# Shaping a nanobody against a bacterial gamma-glutamylcyclotransferase

A leucine on one helix of the target, a putative bacterial gamma-glutamylcyclotransferase, sits ringed by residues of the starting nanobody. Nearby, the nanobody's CDR3 loop makes backbone hydrogen bonds with the target's strands. Every structure and outcome here is a computer prediction, with no laboratory measurement behind it.

Target sequence: MNKLFVYGTLVPGRANEHWLKNIGGTFTPATLYGVLIADGWGAAQGYPAILPCEPDSGVGEAVAGVVFASDELPAHWRALDDFEGEGYERIKVRVRLDDGTLDEAWVYALRVDDERRAKLLAGELD

Starting nanobody: QVQLVESGGGSVQAGGSLRLSCAASGRTDSIVANAWFRQAPGKERENVAVISKSGGYTYYAESVKGRFTISRDNAKNTVYLQMNSLKPEDTAVYYCAALSLVILDSDLQYLKSYWGQGTQVTVSS

Predicted structure:
Amino acid sequence: MNKLFVYGTLVPGRANEHWLKNIGGTFTPATLYGVLIADGWGAAQGYPAILPCEPDSGVGEAVAGVVFASDELPAHWRALDDFEGEGYERIKVRVRLDDGTLDEAWVYALRVDDERRAKLLAGELD
Amino acid sequence: QVQLVESGGGSVQAGGSLRLSCAASGRTDSIVANAWFRQAPGKERENVAVISKSGGYTYYAESVKGRFTISRDNAKNTVYLQMNSLKPEDTAVYYCAALSLVILDSDLQYLKSYWGQGTQVTVSS
């Protein structure tokens, strides 16, 4: 699967857009449901980290972004993983396109342990 | 994929005690945290207590601190709420909840919450 959902600085028109534009591919508007956490390097730039969740989970929100699709992505995953850093993990998620259809993509989500997830349920998300 | 069944509710006089149980079945290995919520008539649902899977993190609402204790028995897939020194304002429907990290065979990954149907607790003065 050669698709990456982005909502932070890699989005076209944002500070690091040239990374994906230099790879070459297509950008499609999409939505990912998740919990936004004020943590990770992107939070200092106004783009909190995400923990993907089911719609109607009672805790998340719709996060607007784009799906980047490129057959060249396999040659770039290591560089992208290094750019996001060890605080993030690349996981597979389901996204909603503007026409309401579902697609699958990778996303860089905040790496958390079960205690941090329990704090989410308690409403103690610093 | 996860089912939760509460038990142990009922009527009790003020100052009394009750123990609620929440039995989990299905994909219980995916559960990362459990909670109790309650909803009194005319009020919004409120968090009462939370426990992580390991038991290393617990949370209590201020209104129940020192009176209620959440615990879990992982061998039985059951979470408990021991309620002591009950007051009429503890009267509510109590709901068990679980937060799961779901990873499907296709490697799709997301957080999902599950809820029981609730059990009534009534505390008479």
């Amino acid at each position: 699967m050669n698709k990456l959902f982005v909502y932070g600085t890699l989005v076209p028109g944002r500070a690091n857009e040239h990374w994906l534009k230099n790879i070459g591919g297509t950008f499609t508007p999409a939505t990912l449901y998740g919990v936004l956490i004020a943590d990770g390097w992107g939070a200092a730039q106004g783009y909190p980290a995400i923990l993907p969740c089911e719609p109607d989970s009672g805790v998340g929100e719709a996060v607007a972004g784009v799906v980047f699709a490129s057959d060249e992505l396999p040659a770039h995953w290591r560089a992208l993983d290094d750019f996001e850093g060890e605080g993030y993990e690349r996981i597979k998620v389901r996204v909603r396109l503007d026409d309401g259809t579902l697609d699958e993509a990778w996303v860089y989500a905040l790496r958390v342990d079960d205690e941090r997830r329990a704090k989410l349920l308690a409403g103690e998300l610093d | 994929q996860v089912q939760l069944v509460e038990s142990g509710g009922g009527s009790v006089q003020a100052g009394g005690s009750l123990r609620l149980s929440c039995a989990a079945s299905g994909r219980t290995d995916s559960i990362v945290a459990n909670a109790w919520f309650r909803q009194a008539p005319g009020k919004e649902r409120e968090n009462v207590a939370v426990i992580s899977k390991s038991g290393g993190y617990t949370y209590y609402a201020e209104s129940v601190k020192g009176r209620f204790t959440i615990s879990r028995d992982n061998a039985k897939n059951t979470v408990y709420l021991q309620m002591n020194s009950l007051k009429p304002e503890d009267t509510a429907v109590y709901y068990c909840a679980a937060l799961s990290l779901v990873i499907l065979d296709s490697d799709l990954q997301y957080l999902k919450s599950y809820w029981g149907q609730g059990t009534q607790v009534t505390v008479s003065s």

That leucine is the target's L121. Numbering runs sequentially along each chain and follows no antibody scheme. Every swap is in the binder and is made on the running best, initially the starting design.

## Trial 1: S106D

Q: S106 in CDR3 hydrogen-bonds through its backbone to the target's K92. What does S106D do?

A: It scores below the running best. The backbone bond survives and the binder's F37 gains contact with the target's L121, but the aspartate lies near the target's E104. Repulsion between the two acids is the likely cost.

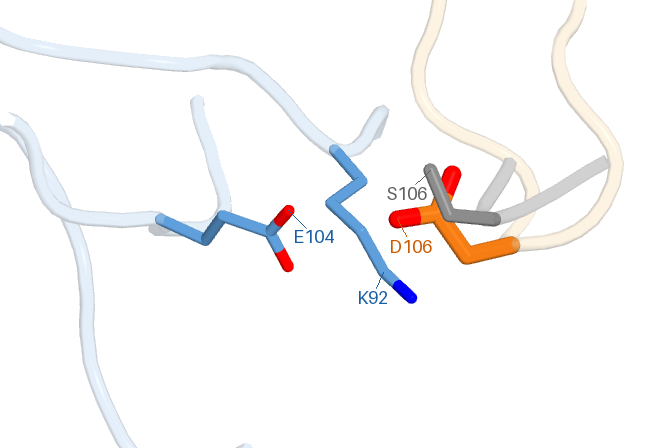
S106D beside the target's K92 and E104, with the old side chain gray, the new one orange and target residues blue. Only one of the repeated predictions is pictured each time, with dashes for its possible hydrogen bonds; the discussion ignores those that don't recur across predictions.

## Trial 2: V50H

Q: V50 in CDR2 rests against the target's helix at A118, L121 and A122. How does V50H fare?

A: The variant scores far below the running best, with no reliable binding pose. Histidine is probably too large and polar for this close, nonpolar contact.

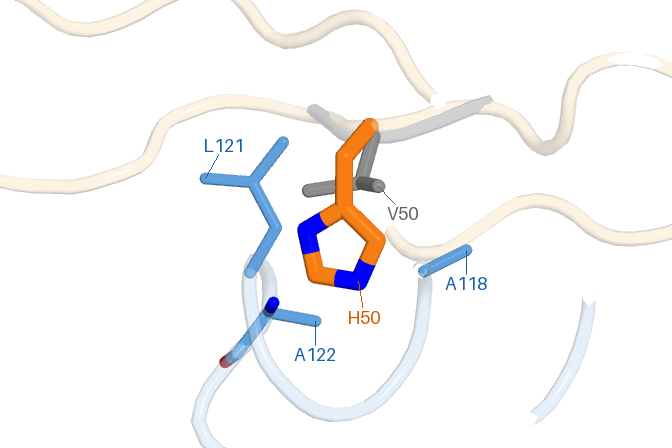
V50H overlaid on the earlier pose, with the target's A118, L121 and A122.

## Trial 3: L101Y

Q: L101 in CDR3 only grazes the target's R117. What comes of L101Y?

A: It scores far below the running best, and its placement becomes uncertain. So faint an original contact does not explain the drop.

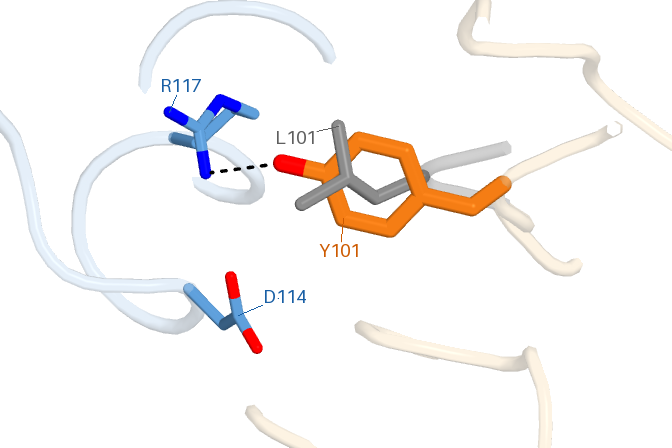
L101Y with the target's D114 and R117.

## Trial 4: Y110R

Q: Y110 in CDR3 lies against the target's loop residues C53 and E54. What happens with Y110R?

A: The result scores far below the running best, without a dependable pose. Arginine could in principle pair with the glutamate, but the ring's flat surface may matter more.

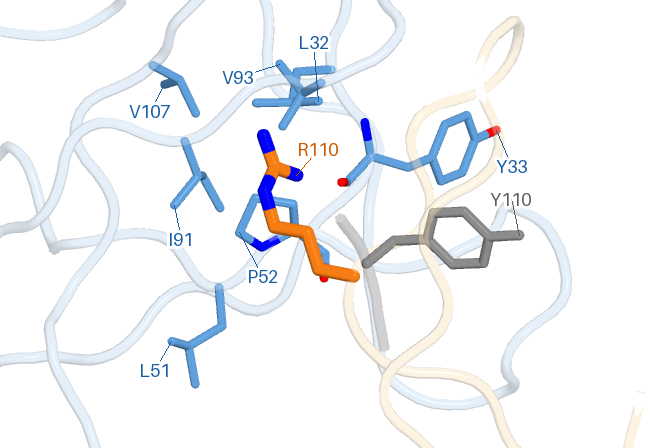
Y110R overlaid on the earlier pose, with target residues including L51, P52, I91 and V93.

## Trial 5: Y57S

Q: Y57 in CDR2 covers the target's E115, A118, K119 and A122 and hydrogen-bonds to its E124. Where does Y57S land?

A: It scores far below the running best, and no convincing complex forms. Serine keeps a hydroxyl but is presumably too short to cover this stretch of helix.

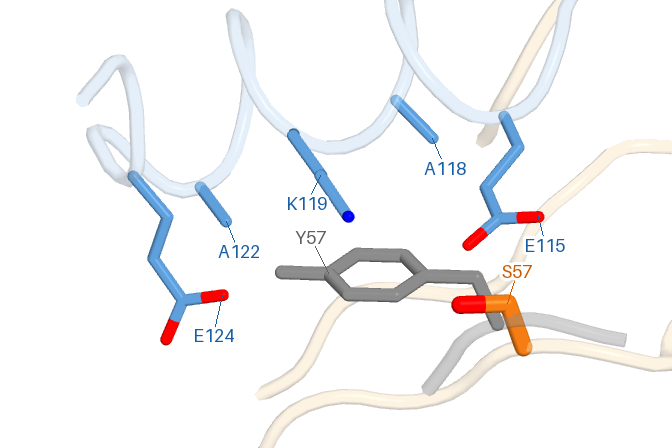
Y57S overlaid on the earlier pose, with the target's E115, A118, K119, A122 and E124.

## Trial 6: Y110I

Q: Y110I puts a branched, nonpolar side chain where tyrosine meets the target's C53 and E54. What follows?

A: This design scores far below the running best and has no settled pose. Hydrophobicity alone seems insufficient here.

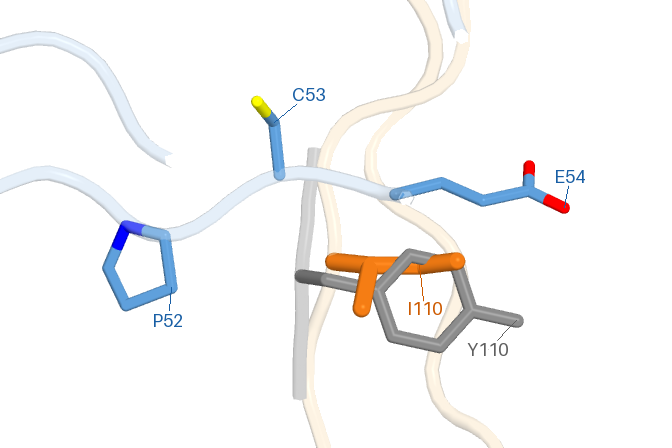
Y110I with the target's P52, C53 and E54.

## Trial 7: L99K, K112Y and S113T

Q: In CDR3, L99 touches the target's R117 and L121, K112 forms a salt bridge with its E54, and S113 hydrogen-bonds to the backbone of its S57. How do L99K, K112Y and S113T fare together?

A: Together they score far below the running best, leaving the pose uncertain. A lysine beside the target's arginine and the loss of the salt bridge are both plausible costs, but neither is tested alone.

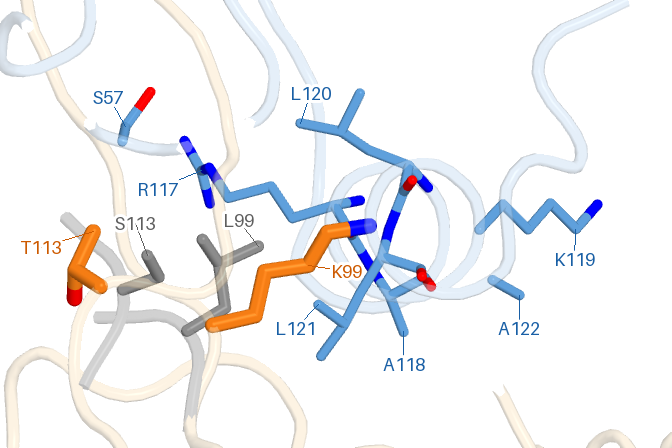
L99K and S113T overlaid on the earlier pose, with the target's S57 and R117 through A122.

## Trial 8: Y110E

Q: What if Y110E replaces the ring against the target's C53 and E54 with an acid?

A: The swap scores far below the running best, with no trustworthy pose. Repulsion from the target's E54 may contribute, but arginine and isoleucine also fall short, so losing the ring is the simpler explanation.

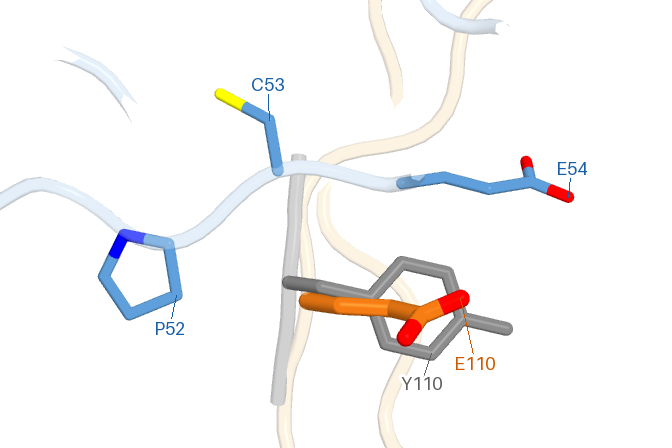
Y110E with the target's P52, C53 and E54.

## Trial 9: Y59V

Q: Y59 in CDR2 leans on the target's A122 and E124. What is the effect of Y59V?

A: It scores far below the running best, and the binder finds no clear placement. Valine may be too short to reach the end of the helix.

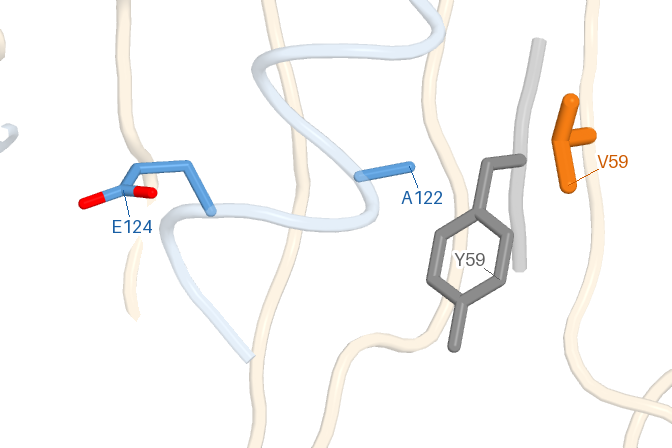
Y59V with the target's A122 and E124.

## Trial 10: L108I

Q: L108 in CDR3 sits on the target's strands at K92, V93, R94 and E104. How does L108I compare?

A: It scores above the running best and takes its place. The isoleucine keeps the target's K92, V93 and E104 but loses R94, while the binder's Y57 leaves the target's A122. These contacts do not explain the gain, though isoleucine's preference for extended backbone may suit this segment.

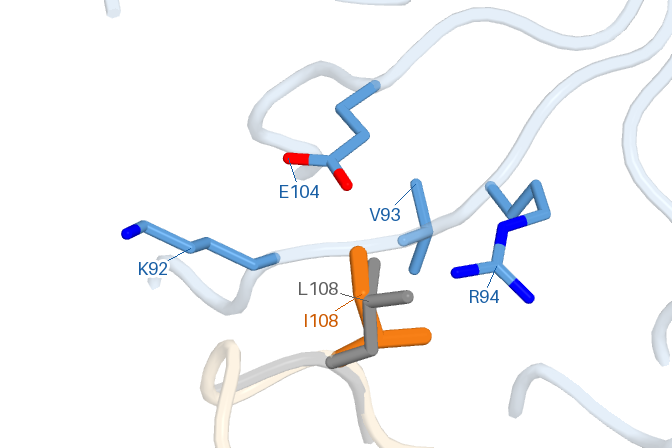
L108I with the target's K92, V93, R94 and E104.

## Trial 11: Y59L, L101Y and L111Y

Q: Y59 touches the target's A122 and E124, and L101 skims its R117. L111 in CDR3 meets the target's C53 and R117 and makes backbone hydrogen bonds with its P52 and E54. What do Y59L, L101Y and L111Y do together?

A: The combination scores above the running best, and all three swaps carry forward. Y111 keeps the backbone bonds, packs against the target's L51, R117 and L120, and hydrogen-bonds to that arginine. L59 retains the target's E124, while Y101 just brushes its I91.

Elsewhere, the binder's F37 and N47 reach the target's A122, and S52 takes over from V32 at the target's D114. The binder's N47 and V50 let go of the target's L121.

The larger ring at 111 plausibly fills space between the target's strand and helix, but no swap can be credited alone. L101Y scores far below in trial 3, so its effect appears to depend on context.

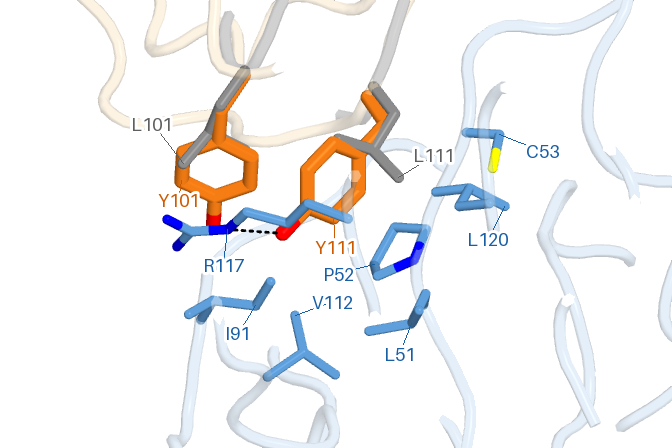
L111Y and L101Y with target residues including L51, I91, R117 and L120.

## Trial 12: S113Y

Q: S113Y changes the serine that hydrogen-bonds to the backbone of the target's S57. How does it turn out?

A: Scoring above the running best, it is kept. The tyrosine trades that bond for packing against the target's V59 and L121, and the binder's A33 and V50 now touch that leucine too. Covering more nonpolar surface probably outweighs the lost bond.

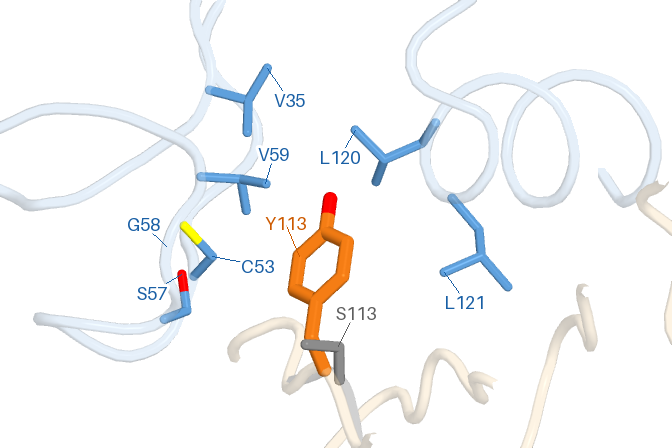
S113Y with target residues including S57, V59, L120 and L121.

## Trial 13: A98L, D107P and I108F

Q: In CDR3, A98 grazes the target's L121, D107 rests on its K92, and I108 now spans its K92, V93, R94 and E104. What results from A98L, D107P and I108F?

A: The trio scores far below the running best and yields no reliable pose. Proline could distort the backbone beside the target's strand, or the larger side chains could crowd the interface. The causes cannot be separated.

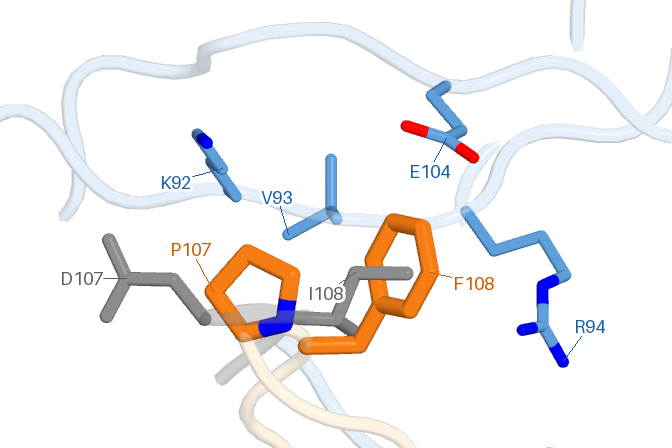
I108F and D107P with the target's K92, V93, R94 and E104.

## Trial 14: L99Y

Q: L99 now nestles against the target's R117, L120 and L121. How does L99Y do?

A: It scores far below the running best, with its pose in doubt. The ring is probably too bulky for a space that suits leucine.

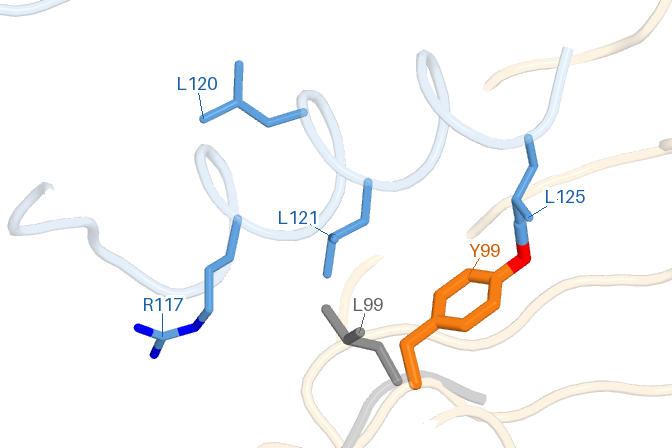
L99Y with the target's R117, L120, L121 and L125.

## Trial 15: A33L, Y110M and Y113M

Q: A33 in CDR1 touches the target's A118 and L121, Y110 its P52, C53 and E54, and Y113 its V59 and L121. What happens with A33L, Y110M and Y113M?

A: This set scores far below the running best, and the pose shifts. L33 adds the target's A122, M110 loses its P52, and M113 meets only its S57. The binder's F37 reaches the target's L125 and D126, and L59 its A122, but the binder's A35, N47 and V50 each lose a helix contact. Added bulk at 33 may displace the helix, or the missing rings may loosen the fit.

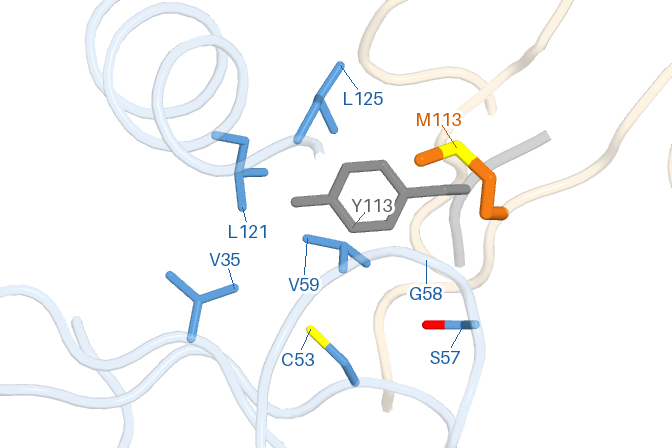
Y113M with target residues including S57, V59 and L121.

## Trial 16: N34R, Y101Q and S106H

Q: N34 in CDR1 brushes the target's L121, Y101 skims its E89, I91 and R117, and S106 bonds through its backbone to the target's K92. What do N34R, Y101Q and S106H bring?

A: The variant scores about level with the running best, which stays in place. R34 still brushes the target's L121, Q101 has no steady contact, and H106 only grazes the target's K92 and E104, without the backbone bond. The binder's D107 and I108 lose the target's K92 and R94, respectively. These positions may be peripheral, though opposing effects could also cancel.

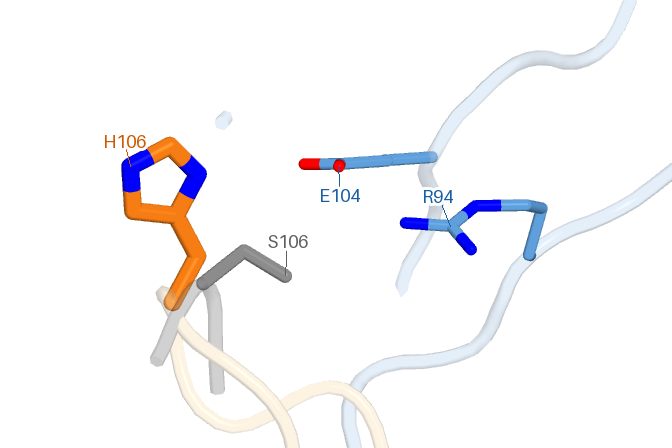
S106H with the target's R94 and E104.

## The resulting design

The overall best comes from trial 12 and carries Y59L, L101Y, L108I, L111Y and S113Y. It scores far above the starting design, and its interface is predicted with confidence.

Final nanobody: QVQLVESGGGSVQAGGSLRLSCAASGRTDSIVANAWFRQAPGKERENVAVISKSGGYTLYAESVKGRFTISRDNAKNTVYLQMNSLKPEDTAVYYCAALSYVILDSDIQYYKYYWGQGTQVTVSS

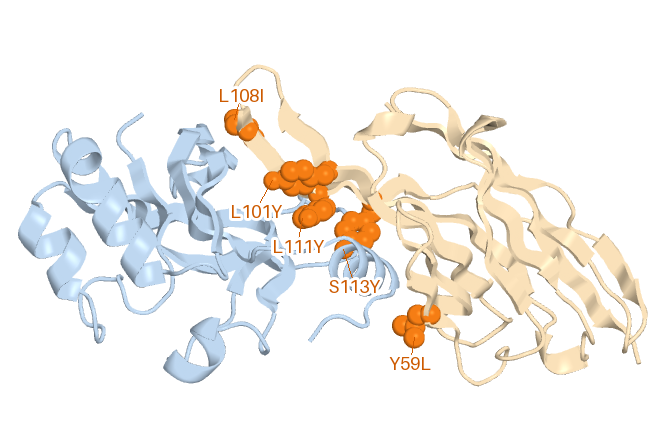
The whole final complex, with the target pale blue, the binder pale orange and side chains that differ from the start as orange spheres.

## What this target wants

The predictions favor nonpolar cover for the target's helix around A118, L121 and A122. The binder supplies compact side chains at A33, A35 and V50, a leucine at 99, and rings at Y57 and Y113. At binder position 59, leucine works within a combination, whereas valine alone fares badly.

In CDR3, the predictions favor keeping the backbone bonds from Q109 to the target's K92 and from Y111 to its P52 and E54. Binder position 108 prefers isoleucine to leucine, and 110 does best as tyrosine. Tyrosine at 111 and the K112 salt bridge to the target's E54 belong to the best design, though neither is tested alone.

The predictions argue against extra bulk at binder positions 50 and 99, removing the rings at 57 and 110, and placing an acid at 106 near the target's E104.